Side-chain replacements in an antibody Fv modelled against a DUF2283 protein

The target, a DUF2283 domain-containing protein from Cyanophyceae: MTINNTQNKQHFCIYDYYLDGVFLKWEEAEGECPIMNIGQDWVVNMDDGSTITGKIAEMEFVSENERRILLTSI

The starting Fv: VH: EVQLVQSGAEVKKPGESLKISCKGSGYTFTSYPIGWVRQMPGKGLEWMGIIQPGESQTRYSPSFQGQVTISADKSISTAYLQWSSLKASDTAMYYCARTLPNGFALAFWGQGTLVTVSS VL: DIQMTQSPSSLSASVGDRVTITCRASQSISKYLNWYQQKPGKAPKLLIYAASSLQSGVPSRFSGSGSGTDFTLTISSLQPEDFATYYCQQDFIPPSTFGQGTKVEVK

A model of the two together, with the target as the first chain:
Amino acid sequence: MTINNTQNKQHFCIYDYYLDGVFLKWEEAEGECPIMNIGQDWVVNMDDGSTITGKIAEMEFVSENERRILLTSI
Amino acid sequence: EVQLVQSGAEVKKPGESLKISCKGSGYTFTSYPIGWVRQMPGKGLEWMGIIQPGESQTRYSPSFQGQVTISADKSISTAYLQWSSLKASDTAMYYCARTLPNGFALAFWGQGTLVTVSS
Amino acid sequence: DIQMTQSPSSLSASVGDRVTITCRASQSISKYLNWYQQKPGKAPKLLIYAASSLQSGVPSRFSGSGSGTDFTLTISSLQPEDFATYYCQQDFIPPSTFGQGTKVEVK
């Protein structure tokens, strides 16, 4: 889902995913950004249909609408 | 070796369309974002936007939102910057650049494409 | 948008000098500050990322420091190939923004 001012989207979150310190992807999703979920297993869906599962080691607050999510491999 | 090779210089008139290219090689194209940077003659660097080619997702600077289109064709490892109607103020050097693996710092740069727009 | 202000806009220096360039962000950008070098007719070259991390292949006379709003690039002993324009860039919050540049010239 693309952020676009002309669509009047008010609640969205951009997730910048890292796995073991390496950038994986960013993803825009509808809904407010979550509160901290350290220690949670998390699944990232890649465009090629594959999935990557990691454990949330850190979540950094970038802005009201953006988080950096640092995953470690399981 | 990572390489970004940009299309050649362009001389255009106001109102014309243009699409310039940036072909990546020596790495997995879909794994790294590509940013576009403008440099007007004698001026500094301006971040225009960034695309993640694997997801076809783009983020724009507000100054360029609606003014240009950033896109990619992952089947030929190429990113694009395009205008539907050029202005004289679009005269500049345009660089593409690939990010580091660990963030958004722009580590590998194309050679630049000079775009000249004059009547 | 976050404004990045570099100081000075230009400076004159001799080979062997210690050169310091500063960059101030209009709001905190944590450690997400990069430094680039650009020579006339060439693309920019990444020197420092994440405020203080040295890019591969960059000489150790270059160093970066700072966090939050105030950042510094230091060249410990200026070399002939270091005469160039230097830019800082924040990549914490889009849109990413560059400083206006600092030209380092031969004295």

Residues are numbered sequentially along each chain. The heavy chain initially covers target F23 and W26 and forms salt bridges with K25, D47 and E66, while the light chain meets target E60, V62 and R68. All structures, and the effect of every sequence change, are inferred from computation rather than measured. Each mutant is compared with the parent sequence, the best design up to that point.

1. Heavy-chain I50L and P101L replace residues that respectively contact target W26 and hydrogen-bond to F23. Predicted binding is essentially unchanged, and the parent stays. Both interactions survive, the bond being between backbones. L101 adds contact with target V22, but heavy-chain P33 and Q52 lose W26, perhaps offsetting the gain.

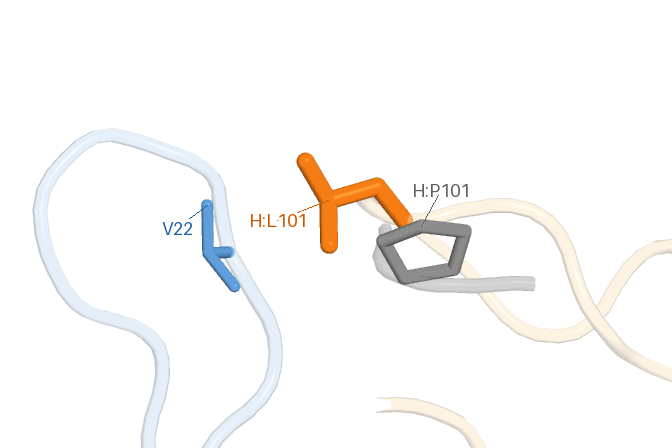
Heavy-chain P101L beside target V22, with the old side chain gray, the new one orange and target residues blue. Dashes in these pictures mark polar contacts in a single prediction; only those that persist from model to model count as bonds in the text.

2. Light-chain K31S and I93K alter a residue without lasting target contact and one that grazes target V62. The mutant is predicted to bind better and becomes the parent. S31 remains uninvolved, whereas K93 rests against V62, plausibly through its long aliphatic stem. Target R68 also exchanges a hydrogen bond with light-chain D91 for one with Y32. Neither replacement can be credited alone.

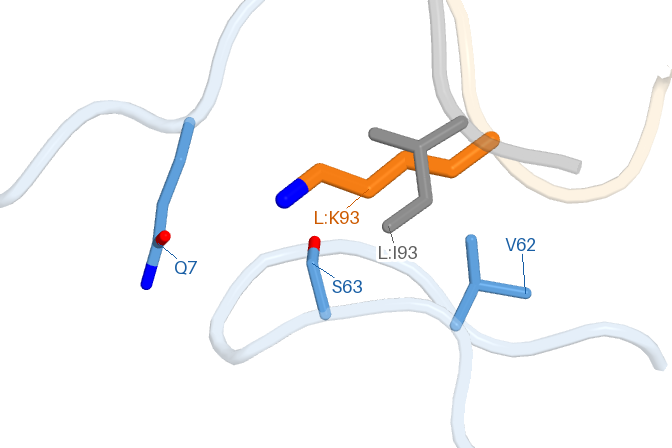
Light-chain I93K with target Q7, V62 and S63.

3. Heavy-chain Q52F and F104T change two neighbors of target W26, the second also touching F23. The pair is predicted to destabilize the complex severely, and no reliable pose emerges. Threonine is probably too small and polar to replace a ring against two aromatics, although Q52F may contribute.

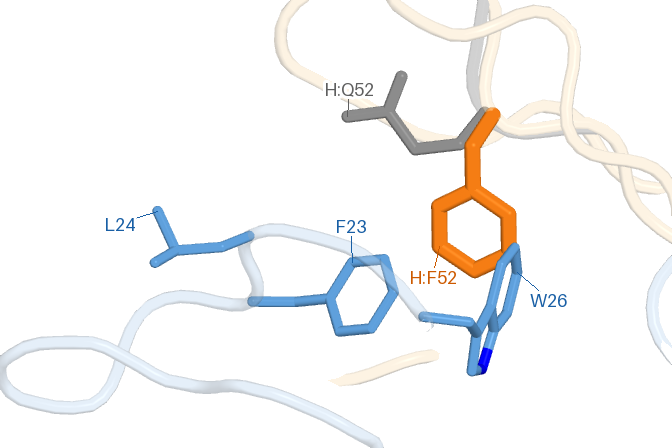
Heavy-chain Q52F, overlaid on the parent pose, with target F23, L24 and W26.

4. Heavy-chain E55N and F104I accompany light-chain F92Q. E55 pairs with target K25, F104 covers F23 and W26, and F92 lies on V62. These replacements are expected to reduce affinity greatly. N55 retains target D47 but loses the salt bridge, while I104 and Q92 make only glancing contacts, suggesting that several anchors weaken together.

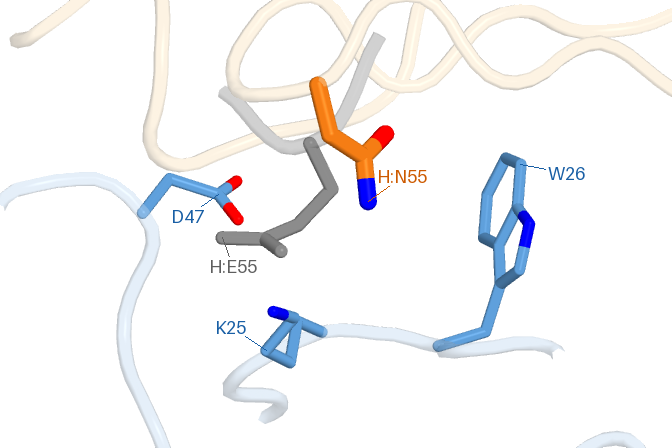
Heavy-chain E55N with target K25, W26 and D47, the parent overlaid on the new pose.

5. Heavy-chain G54A joins light-chain Y32E and P94G. G54 and P94 skim target D47 and E66, respectively; Y32 hydrogen-bonds to E60 and R68. Predicted binding is far worse, with no dependable placement. Glutamate removes the ring and may repel target E60.

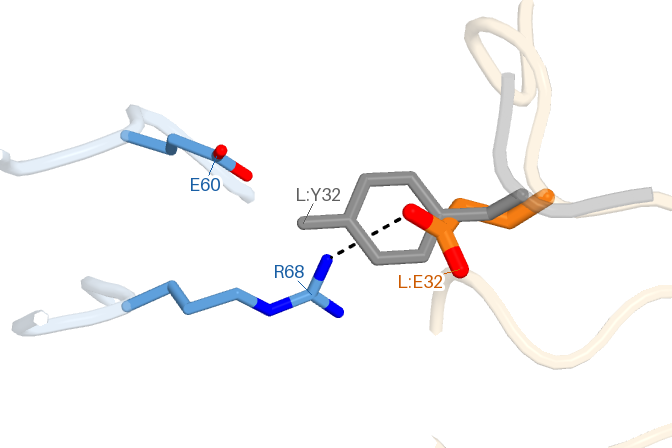
Light-chain Y32E with target E60 and R68.

6. Heavy-chain F104L and light-chain Y32A and F92I replace the rings lying against target F23/W26, E60/R68 and V62, respectively. A large loss of affinity is expected, and the model cannot settle on a pose. Smaller aliphatic side chains probably cannot supply the same broad contact surfaces.

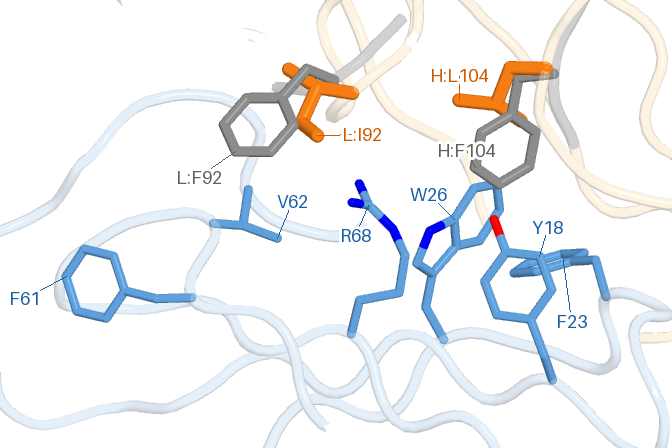
Light-chain F92I and heavy-chain F104L, overlaid on the parent pose, near target F23, W26, V62 and R68.

7. Heavy-chain T58A alters a residue with no stable contact, while light-chain Y32R and P94S change the partner of target E60 and R68 and a marginal neighbor of E66. The mutant is predicted to bind much worse, and its orientation is uncertain. Arginine could complement E60 but might repel the adjacent R68.

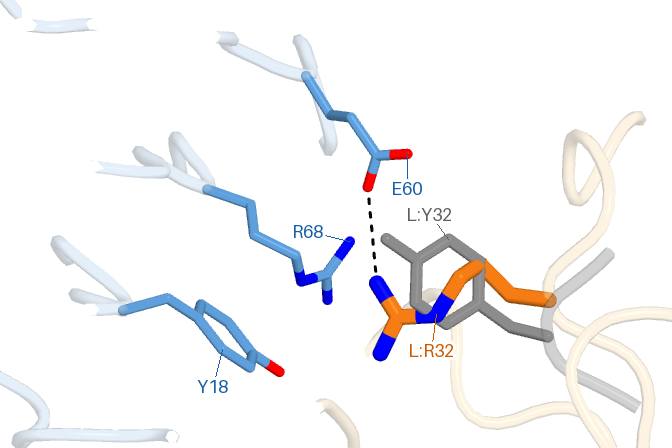
Light-chain Y32R with target Y18, E60 and R68.

8. Heavy-chain Q52V and R59W are combined with light-chain P95H. Both heavy-chain residues touch target W26, and R59 also contacts I14 and pairs with E66; P95 has no regular partner. The complex is predicted to be strongly destabilized, and no credible arrangement is found. Tryptophan cannot form the E66 salt bridge, a likely part of the cost.

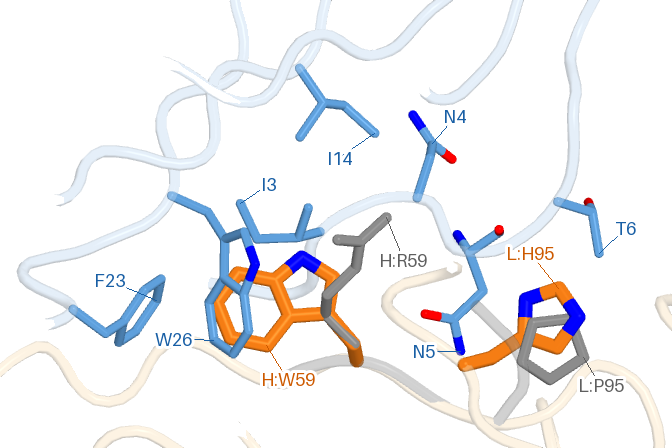
Heavy-chain R59W and light-chain P95H, overlaid on the parent pose, near target I3, I14 and W26.

9. Heavy-chain E55Y, T58I and F104L replace the salt-bridge partner of target K25, a noncontacting threonine and the ring on F23 and W26. The mutant is predicted to bind worse. Y55 lies against target K25, M46 and D47 without a charge pair, and L104 keeps only F23. These losses apparently outweigh new backbone hydrogen bonds from I58 to target M1 and I3.

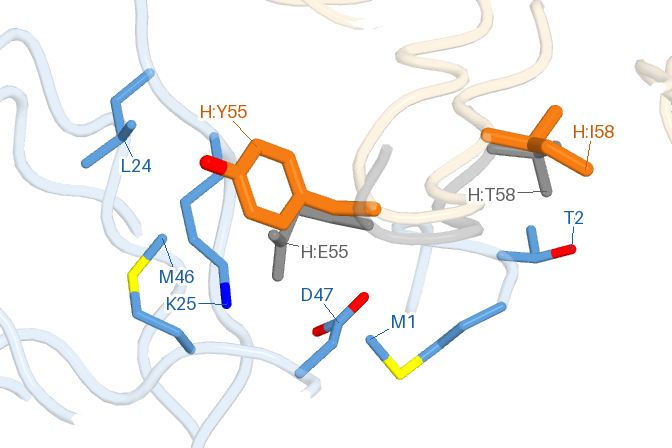
Heavy-chain E55Y and T58I near target M1, K25, M46 and D47.

10. Heavy-chain G103M and light-chain D91E and P94T affect residues that only brush target Y18, R68 and E66, respectively. Expected affinity falls sharply. M103 and T94 find no lasting partners, E91 remains peripheral, and heavy-chain R59 loses target I14 while E55 gains M46. These small shifts do not explain the drop; altered loop shape is a possibility.

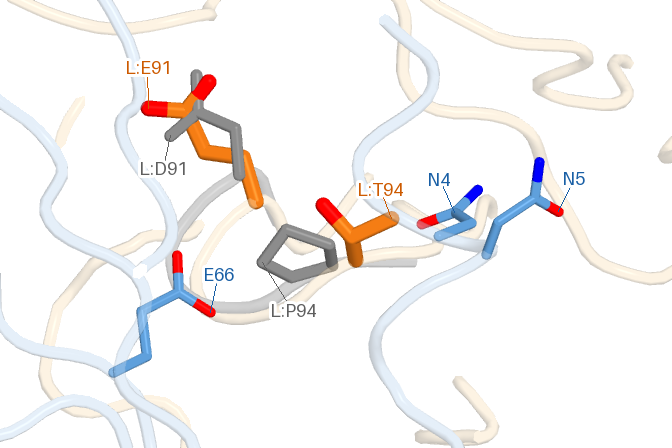
Light-chain D91E and P94T with target N4, N5 and E66.

11. Heavy-chain I50M, Q52W and R59L change three residues around target W26, including the partner of E66. Predicted binding is much poorer, and no trustworthy pose results. Leucine forfeits the salt bridge, and tryptophan may crowd the site.

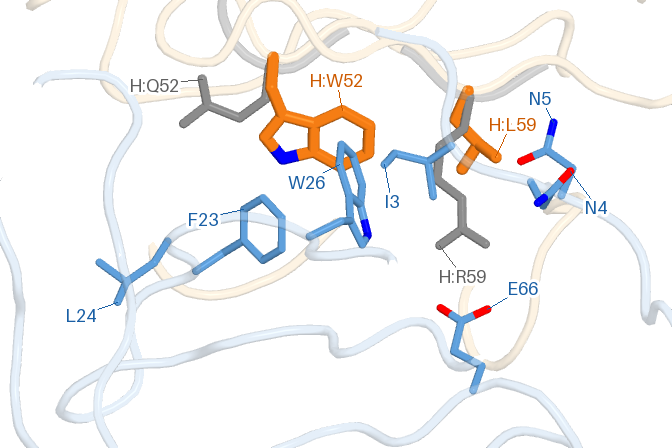
Heavy-chain R59L and Q52W, overlaid on the parent pose, near target F23, W26 and E66.

12. Heavy-chain I50V and G103R accompany light-chain D91Y. I50 touches target W26, while the other two lightly contact Y18 and R68. The replacements are predicted to destabilize the complex greatly, leaving its geometry unresolved. As in mutant 10, position 103 acquires a long side chain, which this loop may not accommodate.

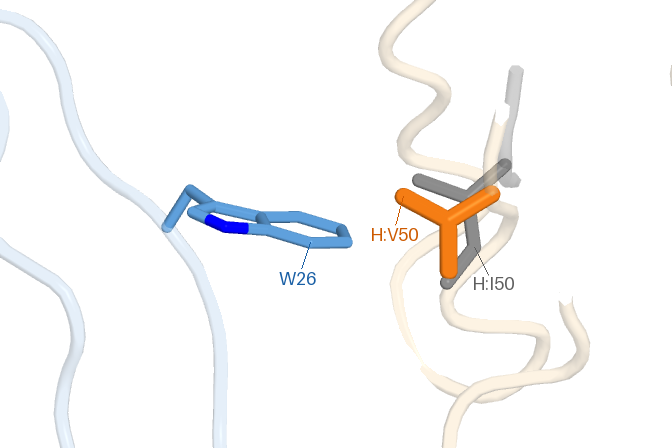
Heavy-chain I50V with target W26.

13. Heavy-chain P33L and Q52F are combined with light-chain D91E. In the parent, P33 touches target F23, Q52 touches W26, and D91 grazes R68. This combination is expected to enhance affinity and is carried forward. L33 spans F23 and W26, F52 lies against F23 and K25, and E91 stays marginal. Heavy-chain E55 and Q57 gain target M46 and I3, and E55 no longer sits close to the like charge of D47. Fuller hydrophobic coverage is a plausible cause. Evidently Q52F and D91E, seen in mutants 3 and 10, are tolerated in this company.

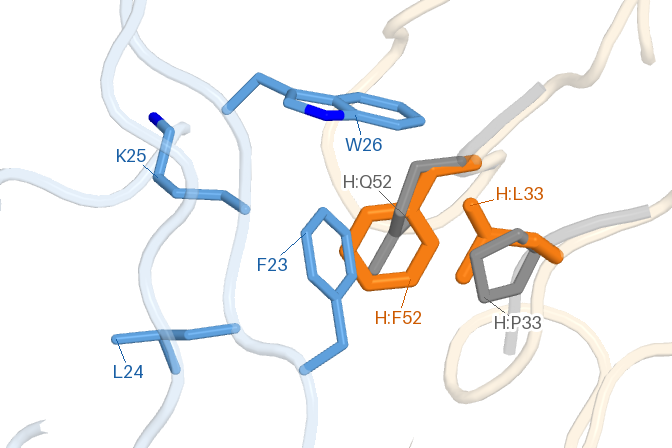
Heavy-chain Q52F and P33L with target F23, L24, K25 and W26.

14. Heavy-chain L33F and F52N alter the cover over target F23, K25 and W26, and light-chain Y32K replaces the tyrosine on E60 and R68. The mutant is predicted to bind far worse and cannot be placed reliably. Asparagine offers less hydrophobic surface, F33 may be too bulky, and lysine may repel R68.

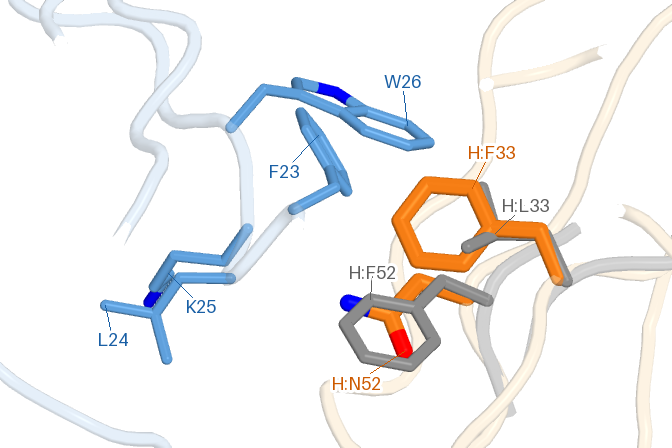
Heavy-chain F52N and L33F with target F23, L24, K25 and W26.

15. Heavy-chain T58R and R59N join light-chain F92V. In this parent, T58 bonds to the backbone of target M1 and I3; R59 contacts I3, N4, I14, W26 and E66; and F92 covers V62. Affinity is expected to decline steeply, with no convincing pose. Asparagine lacks arginine's reach and charge, and an arginine one position earlier apparently does not compensate.

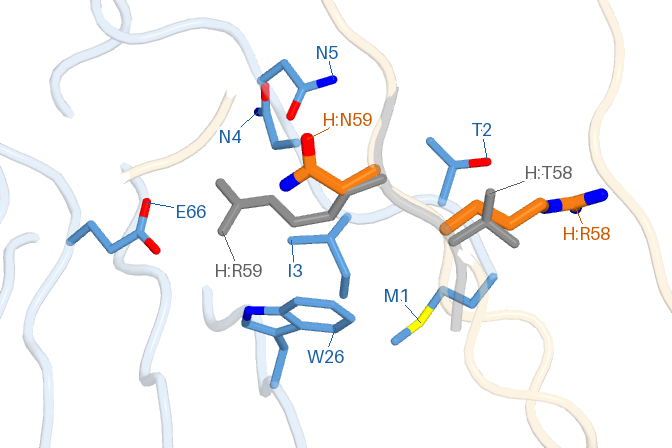
Heavy-chain R59N and T58R, overlaid on the parent pose, near target M1, I3, W26 and E66.

16. Heavy-chain L33P restores proline where leucine spans target F23 and W26, and T58I changes the residue bonded to M1 and I3. Severe destabilization is predicted, and the pose is indeterminate. Since I58 supports those backbone bonds in mutant 9, L33P is the likelier cause. Mutant 3 also pairs P33 with F52, so F52 may depend on leucine at 33.

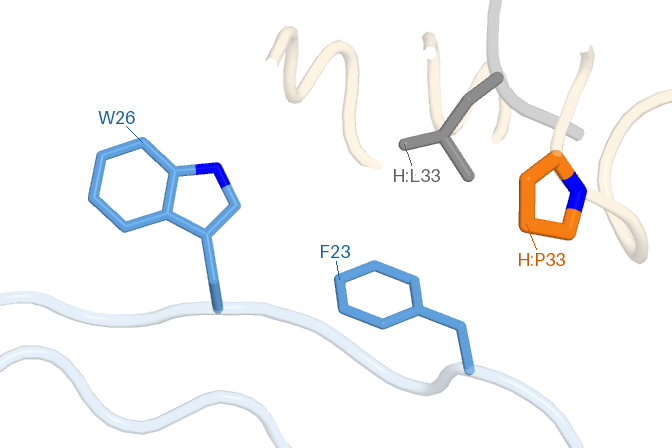
Heavy-chain L33P with target F23 and W26.

The best design is mutant 13, carrying heavy-chain P33L and Q52F and light-chain K31S, D91E and I93K. It has a confidently modelled interface and is predicted to bind far better than the starting Fv.

Its sequence: VH: EVQLVQSGAEVKKPGESLKISCKGSGYTFTSYLIGWVRQMPGKGLEWMGIIFPGESQTRYSPSFQGQVTISADKSISTAYLQWSSLKASDTAMYYCARTLPNGFALAFWGQGTLVTVSS VL: DIQMTQSPSSLSASVGDRVTITCRASQSISSYLNWYQQKPGKAPKLLIYAASSLQSGVPSRFSGSGSGTDFTLTISSLQPEDFATYYCQQEFKPPSTFGQGTKVEVK

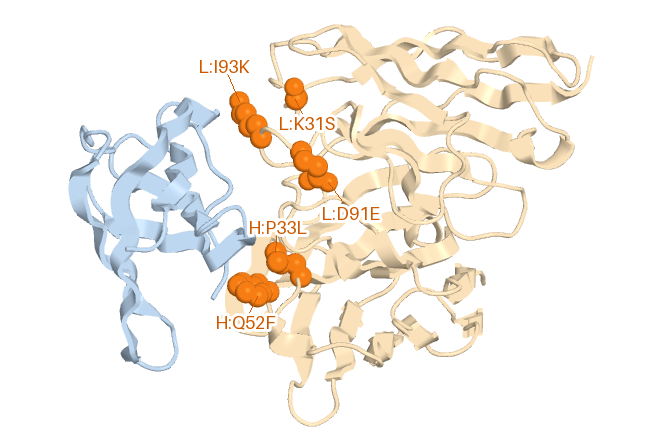
The final complex, with the target pale blue, the Fv pale orange and side chains differing from the start as orange spheres.

The predictions favor hydrophobic coverage of target F23 and W26 by heavy-chain L33, I50, F52 and F104, flanked by an acid at 55 for target K25 and arginine at 59 for E66. Heavy-chain residues 56 to 60 also engage the target's N-terminus, largely through backbone hydrogen bonds. On the light chain, they favor tyrosine at 32, which offers a ring and a hydroxyl to the mixed charges of target E60 and R68, with F92 and K93 against V62.

The changes to avoid appear to be removing the rings at heavy-chain 104 or light-chain 32 and 92, breaking either salt bridge, and pairing heavy-chain F52 with P33. Enlarging heavy-chain G103 or replacing light-chain P94 also accompanies poorer predicted binding. Because every mutant combines replacements, these position-specific preferences remain inferences.